Researcher: The target is a histidine kinase from Stappia sp., possibly just one domain of it.

Target sequence: MRNAFLVLALSIGFPTGSTAFAMDADQRSASGTAQLSAGEIERRRTKLRTQSAGASASRLRADVIELAKLAKAHVADVGPSQAVRDFADREWTRLANGLHLWGVTMTGESWFDMGHPELVGTNASAMSDIEGRYWARLARESAEGTGKAVFSLVFPHPRTRQSATGYHTCFLMPDRIRILCAGAFEDKNG

Starting binder, a 66-residue minibinder: MTKLEKLRARLLKAFLKWIKALMKLANNKDDDDDGDDEDEEKLDEAAEEYEELKNDYLEEMKEENR

Folding the sequences together gives this model.
Amino acid sequence: MRNAFLVLALSIGFPTGSTAFAMDADQRSASGTAQLSAGEIERRRTKLRTQSAGASASRLRADVIELAKLAKAHVADVGPSQAVRDFADREWTRLANGLHLWGVTMTGESWFDMGHPELVGTNASAMSDIEGRYWARLARESAEGTGKAVFSLVFPHPRTRQSATGYHTCFLMPDRIRILCAGAFEDKNG
Amino acid sequence: MTKLEKLRARLLKAFLKWIKALMKLANNKDDDDDGDDEDEEKLDEAAEEYEELKNDYLEEMKEENR
């Protein structure tokens, strides 16, 4: 302990005995209760890769919720920049039942879409699905908790090219600007 | 504009045309039979155009990354 003049009761260069730093520890501990290990993320993601095609609507809704949870945990584990690079890799893009990730910002700009890369960099706020639903608005409402947590859209199925219902759920990235969504497609023939 | 940027713009336009054709076909099932065959032909053309442009775009991405 240094004398009172050096404020060393606060460690290096601080006026108190670490009040602000104790609060940071509490915040980290609260965040840690939801954090999955890298191994658990990989194990659960692998299950989404090997599930049977032709899943029911209730299974697809559960699967998009699971994928969104895993993506969120991965962002927390490796940080947003590394996570976004990973989401473009085959470990996150080769999933069963058309499970995939996509993203718009809070203002509707598409920032991530492996199935429709032509959208990235455009503002999708005025674009709708086949049924007239505005996916940028629905994504924002899902991520904010001000609408349906899981919502549906209708697009051409990536394999069959026929109109297919899909289920989606979204969360807000740590920057609170980008929204990341998990989606899946019904496959009536499988 | 680079070749890749031009292809992306064409692909985006083709995507929006494809979605519009699908919306039109869905709306027409209710009342008007006159344009059903023509609407299905336009849908097929839009889907084919999108697929061709997507293949061209993806191939150009590979070439620019070499």

Where does it sit?

Modeller: Its two helices cover the target's G115 to T122, M127 to E131, and strand residues F155, P156 and R161. Residues numbered above 100 are the target's; all mutations are in the binder. The structures and binding effects here come from prediction, not laboratory testing.

Researcher: What does W18V+I19M+K54L do? W18 rests on P156 and R161, I19 on F155 and P156, and K54 hydrogen-bonds to the G115 backbone.

Modeller: It is predicted to weaken binding greatly, leaving no reliable pose. Valine covers less surface than tryptophan and leucine cannot make lysine's hydrogen bond, so several losses may combine.

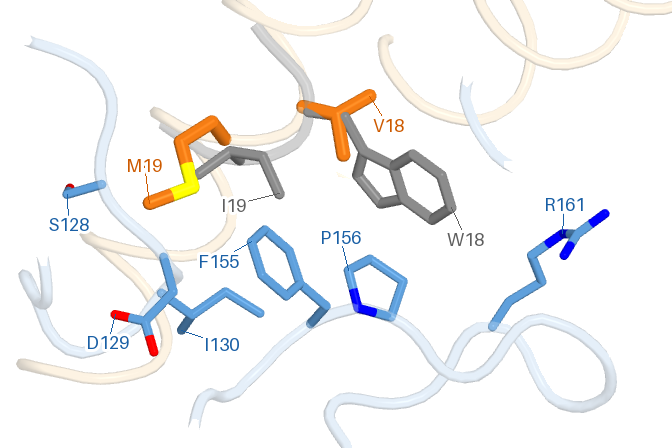
I19M and W18V on the earlier design's pose near F155, P156 and R161, with old side chains gray, new ones orange and target residues blue. These views use one predicted model apiece and draw its polar contacts as dashes; only those that persist from model to model count as bonds in the text.

Researcher: And R8K+W18M? R8 lies against E118 and hydrogen-bonds to the V120 backbone, while W18 covers P156 and R161.

Modeller: Predicted binding weakens sharply, and the placement becomes uncertain. Lysine keeps the charge but may miss the backbone bond, and methionine lacks tryptophan's flat ring.

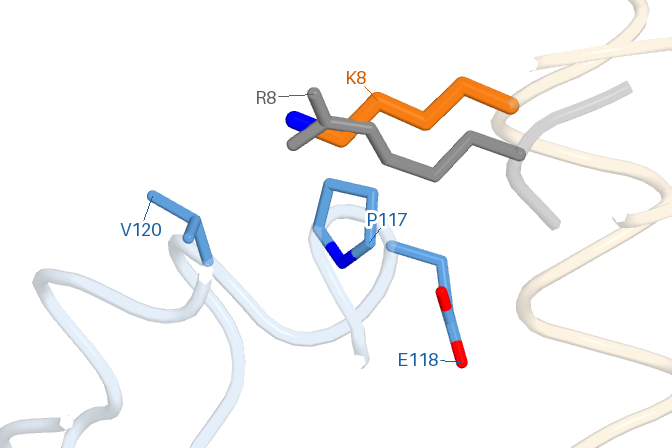
R8K beside P117, E118 and V120.

Researcher: What about F15Y+L22W? F15 touches H116, E118, L119 and F155; L22 touches I130 and P156.

Modeller: Predicted binding is essentially unchanged. W22 adds V154, F155 and a hydrogen bond to S163, but the binder's Y15 and I19 lose F155. Gains and losses may cancel, and the starting design remains the current lead.

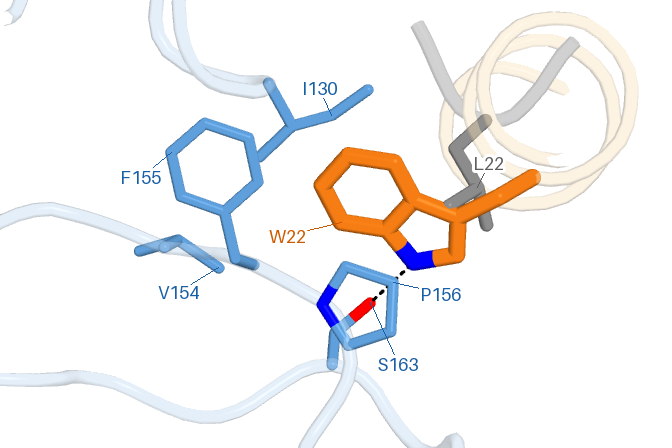
L22W with I130, V154, F155, P156 and S163.

Researcher: Suppose we use L22W+M23I, where both original residues contact I130?

Modeller: That is predicted to weaken binding. W22 makes the same contacts as before, but I23 only grazes I130, and I19 loses P156. Isoleucine's shorter reach is a plausible cause, though this variant also lacks F15Y.

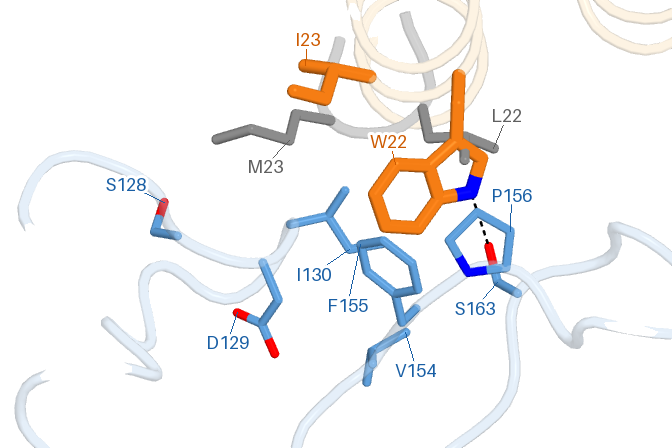
L22W and M23I near I130, F155, P156 and S163.

Researcher: How does I19T+M23S fare? I19 sits on F155 and P156, and M23 on I130.

Modeller: The model predicts much weaker binding. S23 gains a hydrogen bond to the I130 backbone, but T19 loses F155, and the binder's E51 loses its salt bridge to R161. A small polar residue probably suits the nonpolar F155 surface poorly.

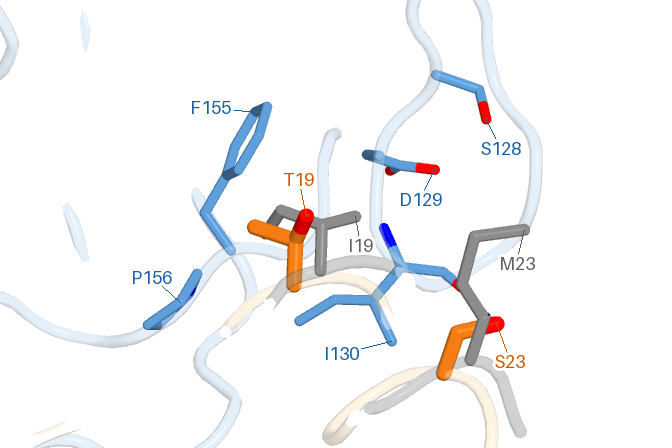
I19T and M23S near I130, F155 and P156.

Researcher: Take L12F+L16A+I19A+E51D. L12 touches E118, L16 meets M127, I19 covers F155 and P156, and E51 pairs with R161.

Modeller: Binding is predicted to weaken severely, with no dependable pose. The alanines remove hydrophobic surface and aspartate shortens the reach toward R161, but the effects cannot be separated.

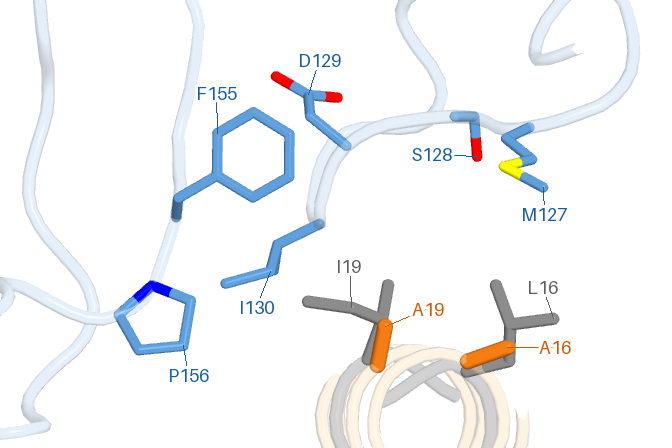
I19A and L16A on the earlier design's pose near M127, F155 and P156.

Researcher: What of R8L+F15M+L22I+M23F? R8 bonds to the V120 backbone, F15 sits among H116, E118, L119 and F155, and L22 and M23 share I130.

Modeller: A large weakening is predicted, and the binder finds no clear position. Leucine cannot replace arginine's hydrogen bond, and the other mutations probably disturb the hydrophobic fit.

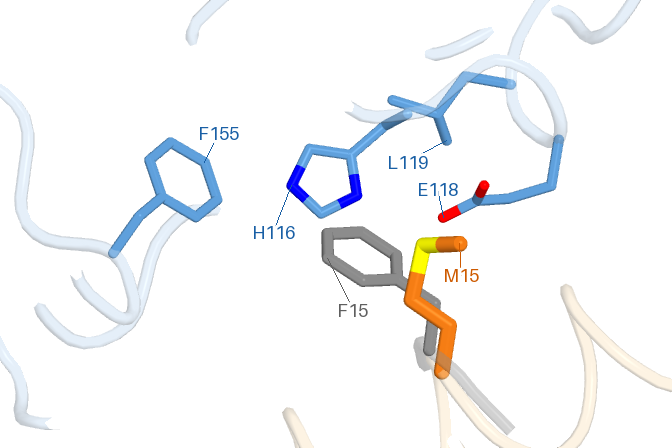
F15M on the earlier design's pose with H116, E118, L119 and F155.

Researcher: How about L11A+Y57F? L11 contacts E118, and Y57 contacts P117.

Modeller: This variant is predicted to strengthen binding and becomes the current lead. A11 keeps E118, and F57 touches both P117 and E118. The binder's L12 shifts from E118 to T122 and M127, while L58 reaches P117. Trimming these side chains may let the helices settle better.

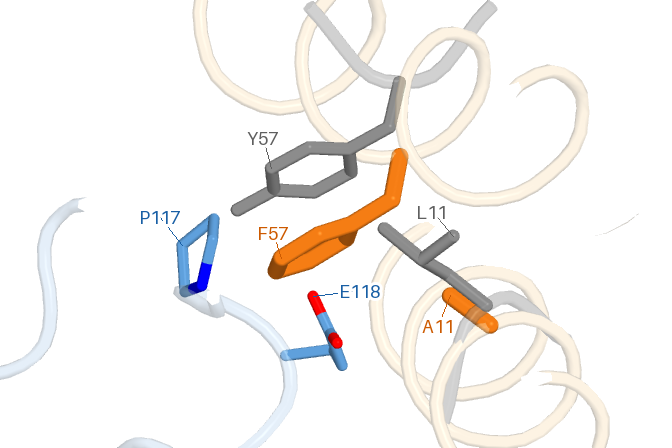
Y57F and L11A beside P117 and E118.

Researcher: From there, what does R8N+F57V do? R8 still meets E118 and the V120 backbone, and F57 lies over P117 and E118.

Modeller: It is predicted to weaken binding heavily, without a trustworthy pose. Asparagine may be too short to reach the backbone, and valine offers P117 less surface than a ring.

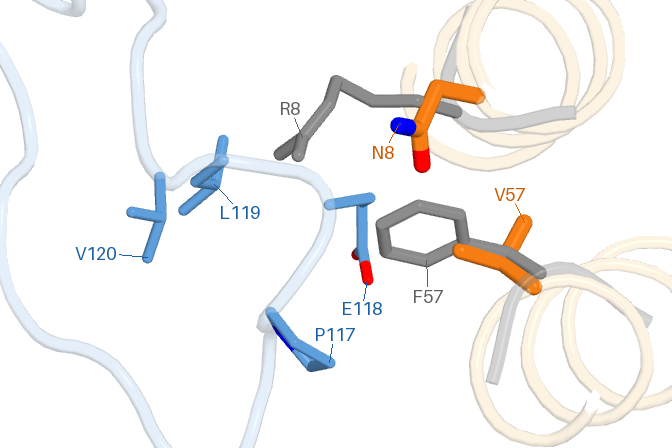
R8N and F57V on the earlier design's pose with P117 through V120.

Researcher: Consider A11H+I19N+A47W+Y50K. A11 touches E118, I19 contacts I130, F155 and P156, A47 grazes R161, and Y50 hydrogen-bonds to H116 and E118.

Modeller: Predicted binding is far weaker, and no convincing complex emerges. Putting an amide against nonpolar residues and removing tyrosine's ring and hydroxyl are both plausible causes.

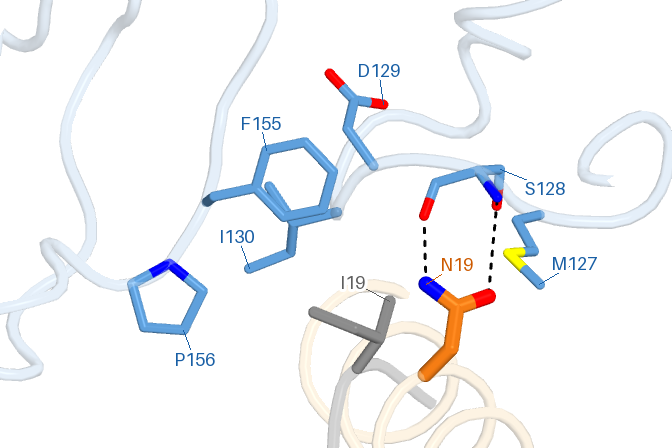
I19N near I130, F155 and P156.

Researcher: And L12Q+I19Y+L22P? L12 rests on T122 and M127, I19 on I130, F155 and P156, and L22 on I130 and P156.

Modeller: These mutations are predicted to weaken binding substantially. Q12 and Y19 hydrogen-bond to the E118 and S128 backbones respectively, and Y19 reaches W135, but L16 loses M127 and W18 loses R161. Proline may distort the first helix, while tyrosine may crowd the interface.

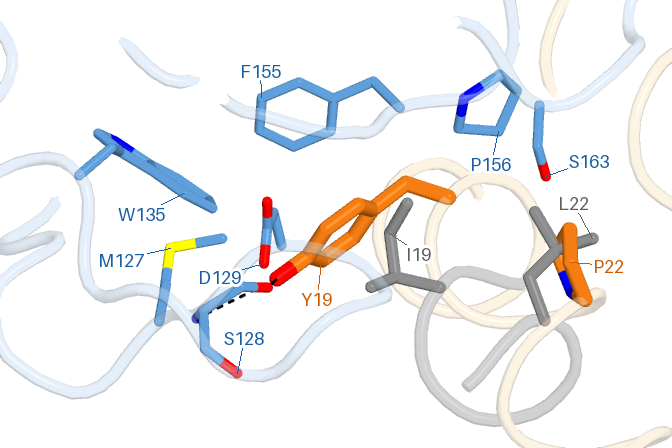
I19Y and L22P near S128, W135, F155 and P156.

Researcher: What happens with R8Q+M23Q+D39L? R8 engages E118 and the V120 backbone, M23 touches I130, and D39 has no consistent contact.

Modeller: Together they are predicted to strengthen binding, so this becomes the current lead. Q8 hydrogen-bonds to the backbones of both E118 and V120. Q23 keeps I130 and bonds to S128 and the D129 backbone, while L39 makes no lasting contact. Glutamine's reach and amide probably suit these exposed backbone groups, though neither glutamine is assessed alone.

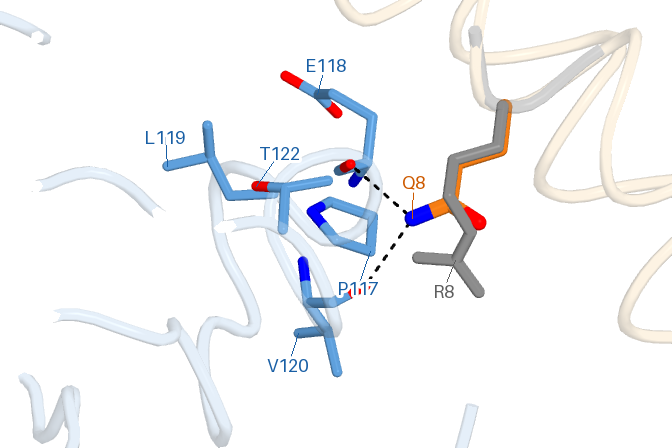
R8Q beside E118, V120 and T122.

Researcher: What about L12V+F15Y+A26K+A47T? L12 touches T122, F15 touches H116, L119 and F155, A26 brushes I130 and E131, and A47 has no regular partner.

Modeller: The prediction is stronger binding, and this variant takes over as the current lead. K26 lies against I130 and forms a salt bridge with E131. V12 moves to E118 and L119, Y15 keeps H116 and L119, and T47 stays uninvolved. W18 gains H116, although I19 loses P156 and F57 loses P117. The charge pair is a likely contributor, but it isn't isolated.

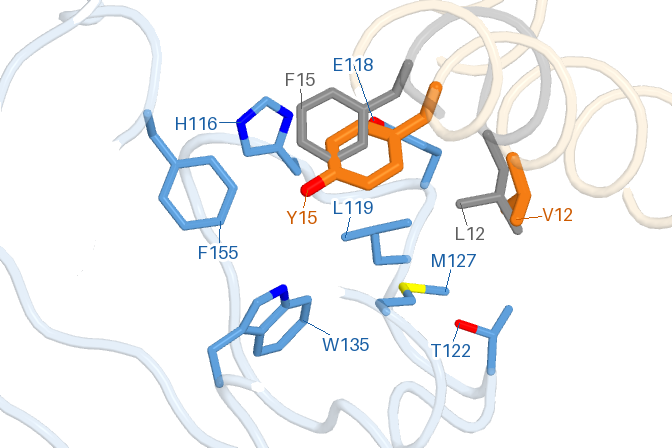
F15Y and L12V near H116, E118, L119 and F155.

Researcher: How does V12H+K26Y compare? V12 sits on E118 and L119, and K26 pairs with E131.

Modeller: It is predicted to weaken binding considerably. Y26 hydrogen-bonds to E131, but the salt bridge is gone. H12 trades E118 for T122 and M127, and Y50 stops leaning on H116. The lost charge, histidine's polar ring or both may be responsible.

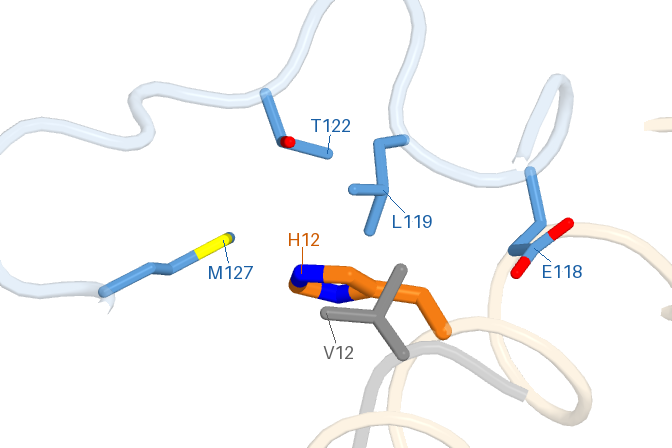
V12H with E118, L119, T122 and M127.

Researcher: And L22F+L25V+E40Q? L22 contacts I130 and P156, while L25 and E40 have no persistent contacts.

Modeller: Predicted binding stays about level, so the current lead stands. F22 keeps the same partners, I19 regains P156, and V25 and Q40 remain outside the interface. Position 22 appears to have room for a ring without benefiting from it.

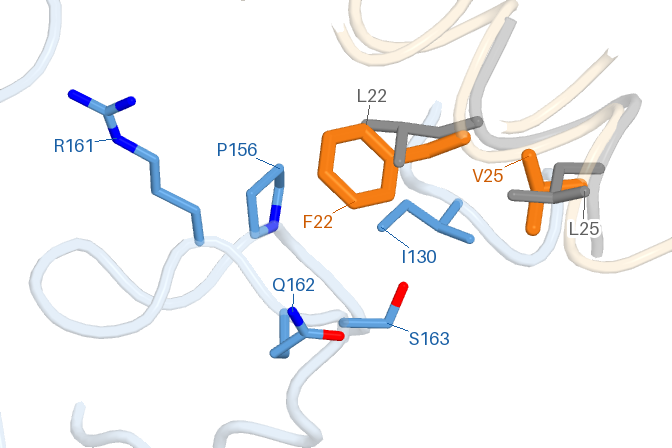
L22F and L25V near I130, P156 and S163.

Researcher: Which design is best overall?

Modeller: The one carrying L11A+Y57F, R8Q+M23Q+D39L and L12V+F15Y+A26K+A47T. It is predicted to bind far more strongly than the start, with a confidently modelled interface.

Final sequence: MTKLEKLQARAVKAYLKWIKALQKLKNNKDDDDDGDDELEEKLDEATEEYEELKNDFLEEMKEENR

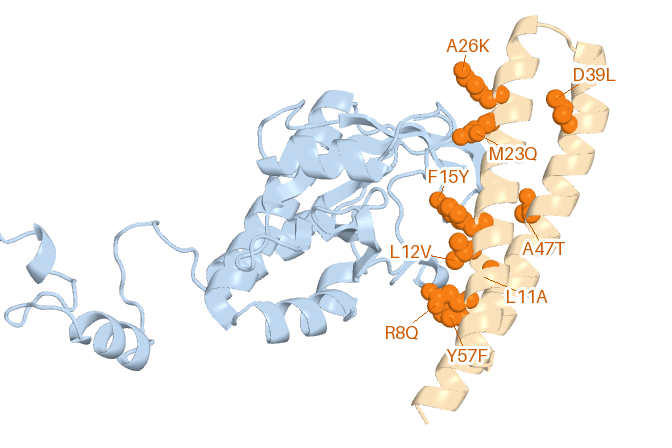
The final complex, with the target pale blue, the binder pale orange and side chains that differ from the start as orange spheres.

Researcher: So what does this target want from a binder?

Modeller: The predictions favor a hydrophobic center with polar edges. In the center, the binder's L16 meets M127, W18 covers H116 and P156, I19 meets F155, and L22 spans I130 and P156. Around E118 and L119, they favor small residues at 11 and 12 and an aromatic ring at 15, with F57 on E118 and L58 on P117.

At the edges, they favor glutamines at 8 and 23 for backbone hydrogen bonds, and salt bridges from K26 to E131 and E51 to R161. Y50 bonds to H116 and E118, and K54 to the G115 backbone.

They argue against replacing W18 or I19, putting proline in the first helix, or removing the charge at 26, although each warning comes from combined mutations. Extra hydrogen bonds or bulk do not ensure stronger predicted binding when existing contacts are lost.